The target is the C1q domain of adipolin from Xenopus tropicalis.

Target sequence: YRRVDEGFHCRLKGQVIVDKKTLVELQNFQMPTAKGSFLRGSGLNLATGRFTASVPGIYQFSAHVHIDHSEIKSKAQLRPRDNVRVLICIESMCHRYTSLEVIAGLESNSKIFTVHVQGLLQLQVGQYTSIFVDNSAGAPITVQNGSDFMGILMGL

Starting minibinder: SLVEEAFIIFKVLYRAIDDKELKKEIREAVKKDPEALKKVLKKFLEKMEKDEDYEKNSKKLMKLLSKFSEKEWEKFFKAVKIYVEEEEED

In silico complex, binder last:
């Protein structure tokens, strides 16, 4: 018999504006109110958006981050190399060996899209994970209030 | 914490660097010691303060660093070193 002691599926409470050329940690998630959402254990701090591991192990994390970039009005605000990066980072480190990362290109005439980040991270007791959104464009983007964060302990 | 907030801002500014020579100076400083990094960061932040896209972030990081204890500075240096060296392996 195996119990799942750590797991969550929570959604952002409101919209988050990510200003031009800035990196933001997603915060202010809400208590599960829909039947499919859940919060088990004490690892996820809803206010900070940080999940702290109480047991060492391999965790699966997932996020659906809904991006609205309607504020990008011109090609002057959007260079060819500009993008949105969505990361799940251990301890805010966000480097390629200790984070999950998806890079999404931006187009001036495409307004809304979703970035799905999923993967496995090994955590020690007391380490935390959280979602970062990195906007390299010359205008703000908005993370929509339907975006979510999920995690589950897979094994020790 | 002051160190976490400072490190988030550092990452924004570091990824924004187009100046290859300045990135090289930062990479070399983290290989030497905390004082070498401190000198290069002062130069870097003064340059970024003149860029209107990054002026606010540069000023905020300078203010946070001015509040660091020796222990906080050591923690920040360690975090920066790991981050910069991992980016170098590209």
């Amino acid at each position: 018999y195996r119990r799942v002691d750590e797991g969550f599926h929570c959604r952002l409470k409101g919209q988050v504006i990510v200003d031009k050329k800035t990196l933001v940690e997603l915060q202010n998630f809400q208590m599960p109110t829909a039947k499919g959402s859940f919060l088990r254990g004490s690892g996820l701090n809803l206010a900070t958006g940080r999940f702290t591991a109480s047991v060492p192990g391999i965790y699966q994390f997932s996020a659906h981050v809904h991006i609205d970039h309607s504020e990008i009005k011109s090609k002057a605000q959007l260079r060819p190399r500009d993008n949105v990066r969505v990361l799940i980072c251990i301890e805010s480190m966000c480097h390629r060996y200790t984070s999950l990362e998806v890079i999404a290109g931006l187009e001036s005439n495409s307004k809304i899209f979703t970035v799905h980040v999923q993967g496995l991270l090994q955590l020690q007791v007391g380490q935390y994970t959280s979602i970062f959104v990195d906007n390299s464009a010359g205008a703000p983007i908005t993370v929509q209030n339907g975006s979510d964060f999920m995690g589950i302990l897979m094994g020790l | 914490s002051l160190v976490e907030e400072a490190f988030i801002i550092f990452k924004v500014l570091y990824r924004a660097i187009d100046d290859k020579e300045l990135k090289k100076e930062i990479r070399e400083a983290v290989k030497k010691d905390p004082e070498a990094l401190k000198k290069v960061l002062k130069k870097f932040l003064e340059k970024m303060e003149k860029d209107e896209d990054y002026e606010k972030n540069s000023k905020k990081l300078m203010k946070l660093l001015s509040k660091f204890s020796e222990k906080e500075w050591e923690k920040f240096f360690k975090a920066v070193k790991i981050y910069v060296e991992e980016e170098e392996e590209d």

All structures and binding outcomes here are computed predictions, not laboratory measurements.

The first mutant carries p.Glu86His, in the binder's fifth helix. The baseline, for now the starting design, has no reliable placement on the target, so Glu86 has no assignable contacts. Here the edit keeps predicted binding about steady. The placement remains uncertain with histidine, and the baseline stays.

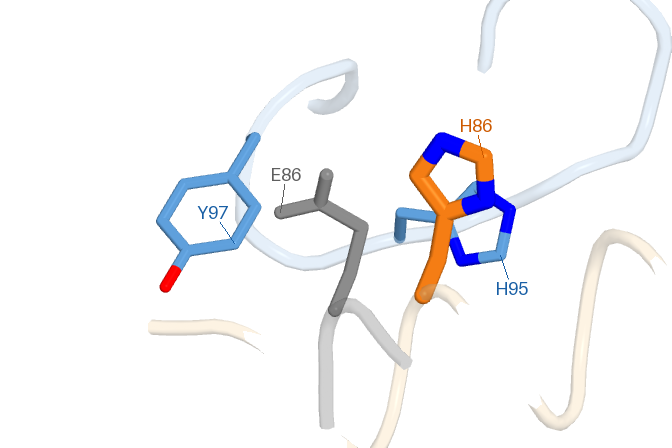
The p.Glu86His edit near target His95 and Tyr97, with the old side chain gray, the new one orange and target residues blue. Each close-up shows one of several predicted models, with close polar atoms joined by dashes; some don't hold up in repeat predictions, and the text doesn't count them.

The edit p.Asp53Trp puts a large aromatic ring in a binder loop, where Asp53 likewise has no established partner. Swapped into the baseline, it impairs predicted binding. No dependable pose emerges, so contacts cannot explain the loss, and the edit is dropped.

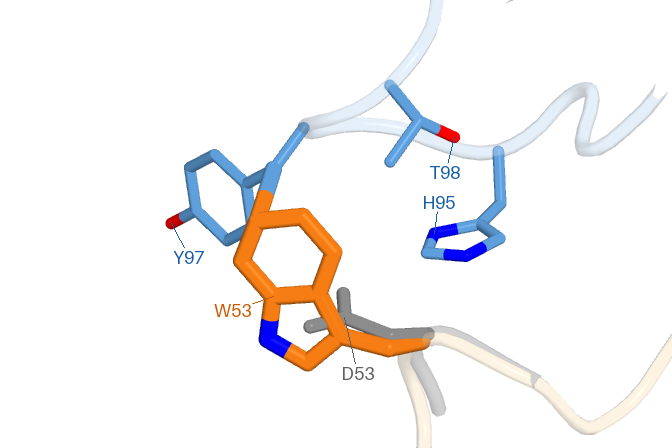
The p.Asp53Trp edit with target His95, Tyr97 and Thr98, the old binder laid onto the new pose.

The next mutant pairs p.Glu86Leu with p.Glu87Met, replacing two acidic residues of helix 5 that have no defined contacts. Carrying both, the binder is improved in predicted binding and becomes the baseline. It now adopts a definite pose: Leu86 rests against target Met93 and His95 and makes a backbone hydrogen bond to His95, which binder Met87 also touches. Nonpolar side chains probably suit this methionine and histidine ring better than carboxylates, which are costly to strip of water, though this mutant cannot divide the credit.

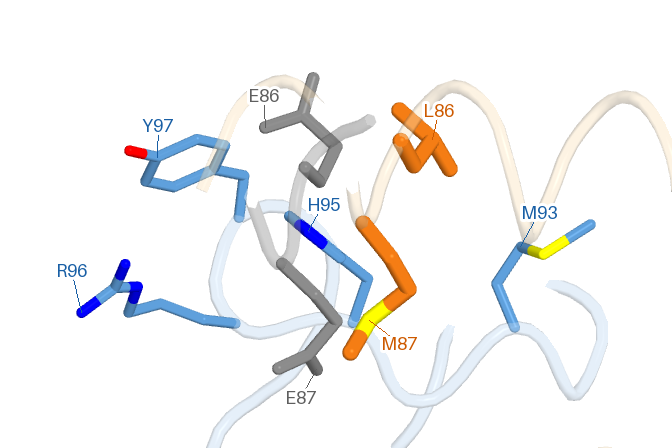
The p.Glu86Leu and p.Glu87Met edits with target Met93, His95, Arg96 and Tyr97.

Next come p.Lys11Phe and p.Leu86His. Lys11, in helix 1, hydrogen-bonds to the backbone of target Ser92, while Leu86 covers target Met93 and His95. With these edits, interaction is expected to be disfavoured, and neither is kept. The pose becomes uncertain. Phenylalanine cannot donate lysine's hydrogen bond, and histidine is more polar than leucine, so either could be responsible.

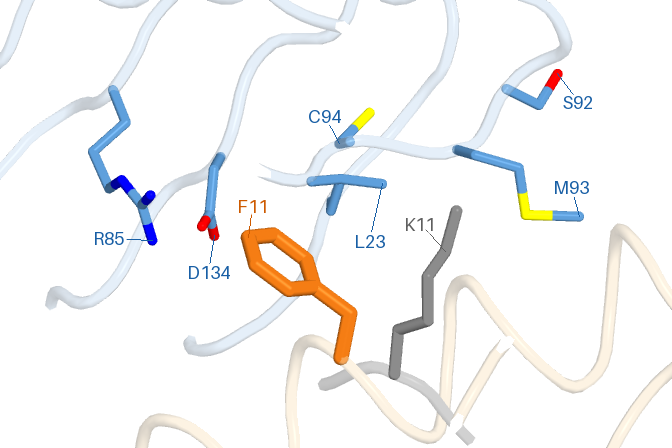
The p.Lys11Phe edit with target Leu23, Arg85, Ser92, Met93, Cys94 and Asp134.

Another mutant combines p.Asn57Arg with p.Leu86Glu. Asn57, in helix 4, hydrogen-bonds to the backbone of target Lys21, and Leu86 lies on target Met93 and His95. Together the edits render the modelled binder far less sticky toward the target, and both are discarded. No reliable pose remains. Arginine may be too long to replace the short amide, while glutamate brings charge to a nonpolar contact.

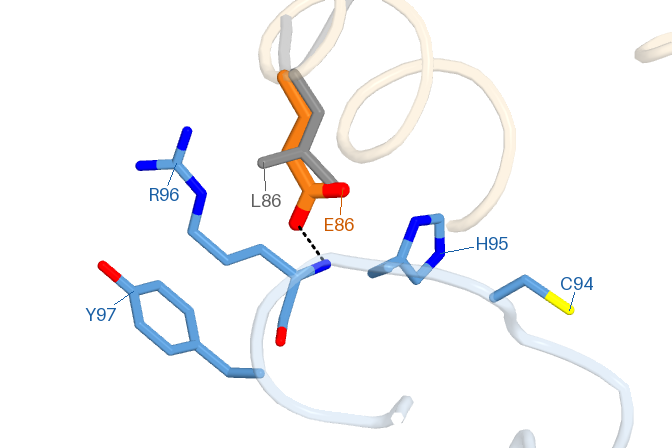
The p.Leu86Glu edit with target Cys94, His95, Arg96 and Tyr97, the old binder laid onto the new pose.

Taken alone, p.Leu86Glu replaces the leucine on target Met93 and His95 while leaving binder Met87 in place. Here the edit lowers predicted binding and is rejected. The binder again loses its defined placement, so Met87 is not enough without Leu86. The drop is smaller than in the preceding mutant, suggesting that Arg57 carries a cost of its own.

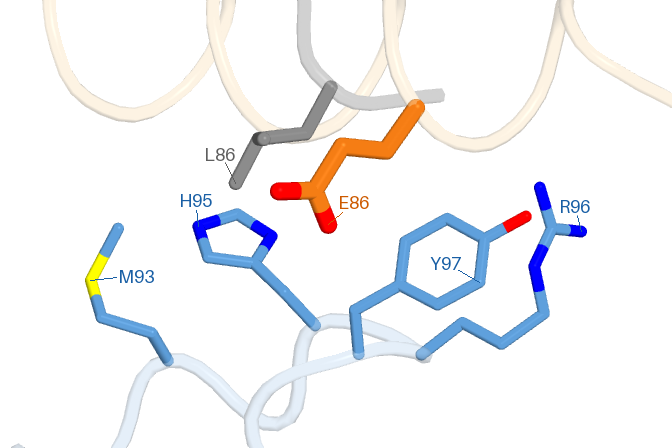
The p.Leu86Glu edit with target Met93, His95, Arg96 and Tyr97.

The edits p.Glu52Gln and p.Asp90Trp change two binder loop residues. Glu52 only grazes target Lys20, whereas the terminal Asp90 hydrogen-bonds to target His95 and forms a salt bridge with target Arg96. Swapped into the baseline, the pair severely impairs predicted binding and is set aside. The pose is no longer trustworthy. A bulky indole replacing Asp90's polar contacts is the likelier cause, but the edits are not tested separately.

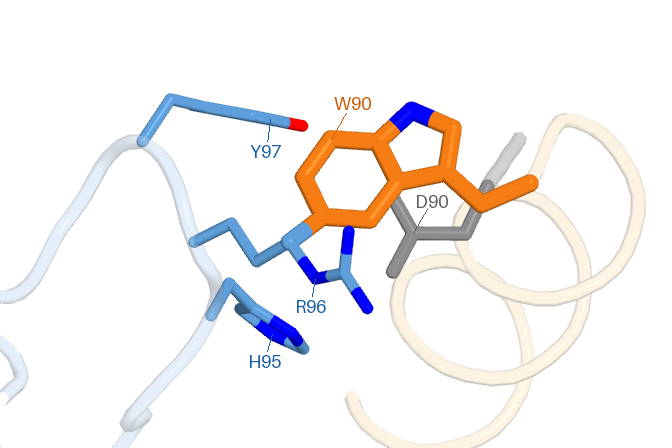
The p.Asp90Trp edit with target His95, Arg96 and Tyr97.

In helix 1, p.Glu4Asp shortens the side chain that forms a salt bridge with target Arg50. Carrying it, the binder is improved in predicted binding and becomes the baseline. Asp4 keeps the bridge, while one between binder Asp53 and target Lys21 disappears. The contacts offer no clear explanation, although a shorter side chain may give up less freedom on pairing with arginine.

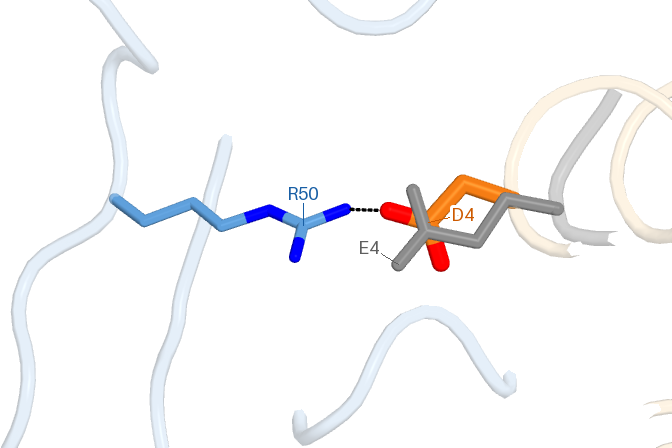
The p.Glu4Asp edit with target Arg50.

The following mutant joins p.Asn57Gln to p.Tyr83Lys. Asn57 bonds to the backbone of target Lys21, and Tyr83, in helix 5, leans on target Met93. In this mutant, interaction is predicted to be strongly disfavoured, so the baseline stands. Gln57 preserves the hydrogen bond, but Lys83 lies against target His95 instead of Met93. Binder Asp53 trades its contacts with target Lys21 and Arg79 for a salt bridge to Lys20, binder Lys56 loses its bridge to target Asp19, and binder Leu86 reaches target Tyr97. Either the missing aromatic ring or the longer amide could drive this rearrangement.

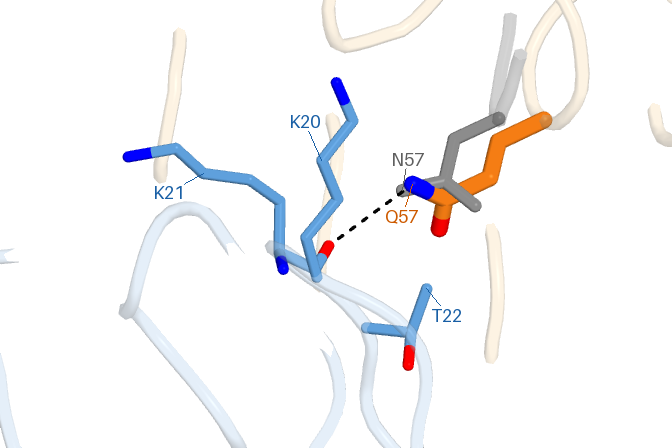
The p.Asn57Gln edit with target Lys20, Lys21 and Thr22.

On the baseline containing Asp4, p.Leu86Glu again replaces the leucine that meets target Met93 and His95. It renders the modelled binder far less sticky and is not retained. The pose loses definition, which suggests that Asp4 cannot compensate for a charge in place of this hydrophobic contact.

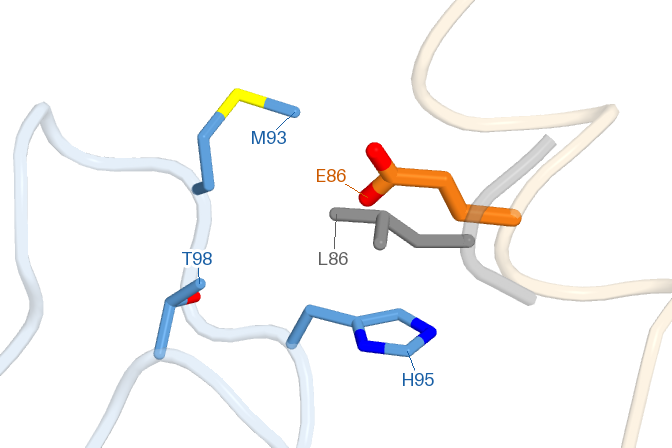
The p.Leu86Glu edit with target Met93, His95 and Thr98.

The edit p.Ala79Leu enlarges a helix 5 residue that just brushes target Met93. Here the edit raises predicted binding, and it joins the baseline. Leu79 still makes only marginal contact with that methionine, so the interface does not explain the gain. Leucine might instead steady helix 5 against the rest of the binder.

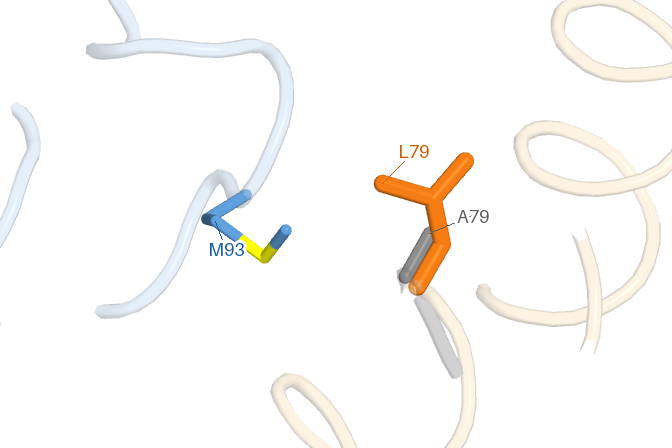
The p.Ala79Leu edit with target Met93.

Two aromatic residues change in p.Phe7Leu and p.Tyr83Trp. Phe7, in helix 1, sits against target Ser92 and Met93, and Tyr83 meets the same methionine. Swapped into the baseline, the edits greatly impair computed binding, and both are dropped. The binder can no longer be placed reliably. One smaller and one larger side chain plausibly spoil the fit around target Met93, though their separate effects are unknown.

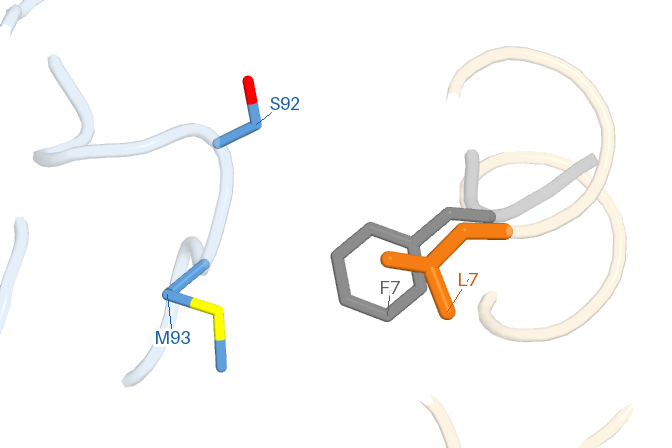
The p.Phe7Leu edit with target Ser92 and Met93.

At the binder's C-terminus, p.Asp90Met replaces the aspartate that touches and hydrogen-bonds to target His95 and pairs with target Arg96. Carrying it, the binder is impaired in predicted binding, and the baseline is unchanged. Met90 lies along target His95, Arg96 and Tyr97 without either polar interaction. Binder Lys11 gains contact with target Met93 as binder Leu86 loses it. Binder Asp53 regains its bridge to target Lys21, while binder Lys56 parts from target Asp19. The added nonpolar contact apparently fails to repay these losses.

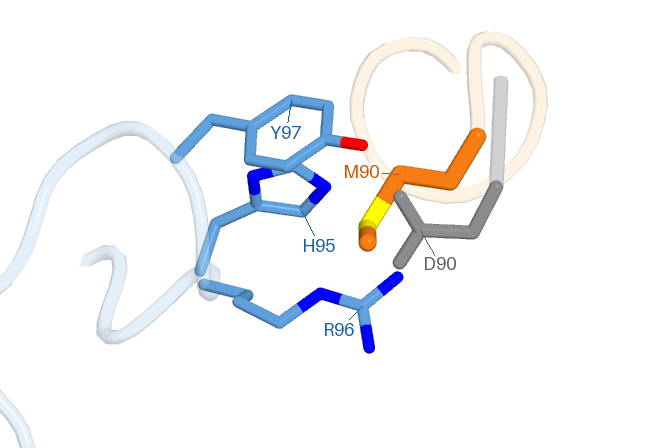
The p.Asp90Met edit with target His95, Arg96 and Tyr97.

The edit p.Asp90Asn turns that same partner of target His95 and Arg96 into a neutral residue of similar size. With it, interaction is expected to be essentially unaffected, and Asp90 stays. Asn90 makes a backbone hydrogen bond to target Arg96, and binder Glu89 adds one to target Tyr97. Binder Lys11, Asp53 and Lys56 change contacts as they do with Met90, but Leu86 stays on target Met93. The salt bridge at position 90 thus seems replaceable when the residue remains small and polar.

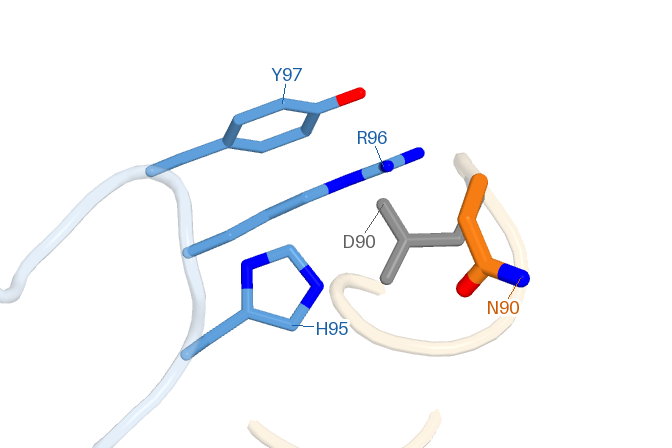
The p.Asp90Asn edit with target His95, Arg96 and Tyr97.

The edit p.Asp4Glu restores the longer acid where Asp4 pairs with target Arg50. It renders the modelled binder less sticky, so Asp4 is kept. Glu4 still forms the salt bridge, binder Asp53 bridges to target Lys21 again, and binder Asp90 shifts its packing from target His95 to Arg96. Aspartate is now preferred in two backgrounds, perhaps because its length subtly affects how the whole binder sits.

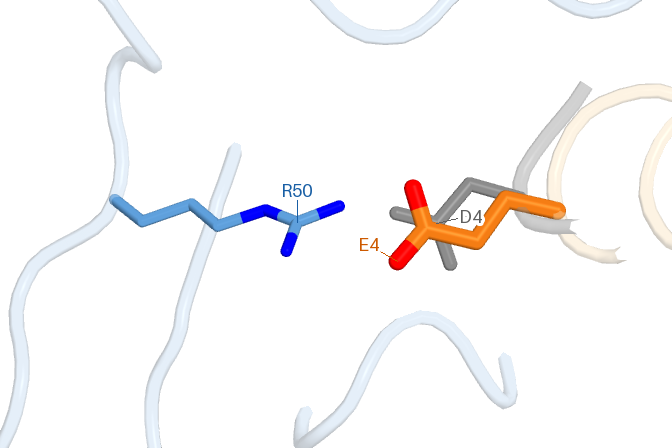
The p.Asp4Glu edit with target Arg50.

The next mutant combines p.Lys11Gln with p.Ile17Val. Lys11 hydrogen-bonds to the backbone of target Ser92 and touches target Cys94, while Ile17, in a binder loop, has no persistent target contact. Here the pair raises predicted binding, and both edits enter the baseline. Gln11 hydrogen-bonds to the backbones of both target residues, and Val17 still lacks a steady partner. Binder Arg15 gains contact with target Arg85, and binder Leu86 with target Tyr97. An amide can both donate and accept hydrogen bonds, making Gln11 the likelier contributor, although no mutant isolates it.

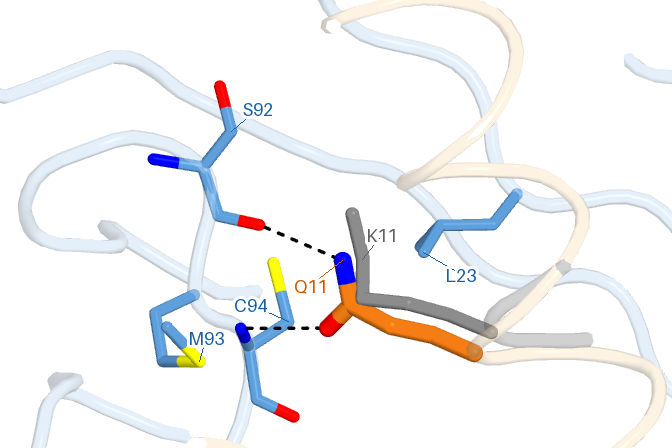
The p.Lys11Gln edit with target Leu23, Ser92, Met93 and Cys94.

This baseline is the best design overall and is predicted to bind far better than the start. It carries p.Glu4Asp, p.Lys11Gln, p.Ile17Val, p.Ala79Leu, p.Glu86Leu and p.Glu87Met.

Final sequence: SLVDEAFIIFQVLYRAVDDKELKKEIREAVKKDPEALKKVLKKFLEKMEKDEDYEKNSKKLMKLLSKFSEKEWEKFFKLVKIYVELMEED

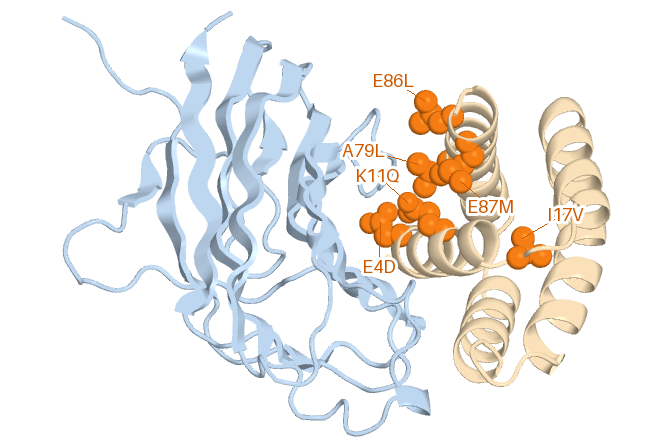
The whole final complex, with the target pale blue, the binder pale orange and side chains that differ from the start as orange spheres.

The predictions favour, above all, hydrophobic cover for the target loop around Met93 and His95. Binder Phe7, Ile82, Tyr83 and Leu86 surround the methionine, while Tyr83, Leu86 and Met87 meet the histidine. Leu86 has the firmest support, since glutamate there repeatedly unsettles the pose. Leucine is also favoured over alanine at binder position 79. Phe7 and Tyr83 are best retained, though each is changed only alongside another edit.

Around this core, the predictions favour compact polar side chains on the binder: aspartate at 4 for target Arg50, aspartate or asparagine at 90 for target Arg96, and probably glutamine at 11 and asparagine at 57 for the target backbone. Binder Ile8 and Val12 on target Leu23, Tyr54 on target Lys21 and Lys56 on target Asp19 extend the modelled interface but are untested. The changes to avoid are an acid at binder position 86, the longer acid at 4, large nonpolar residues at 90 and, less certainly, tryptophan at 53 or longer side chains at 57.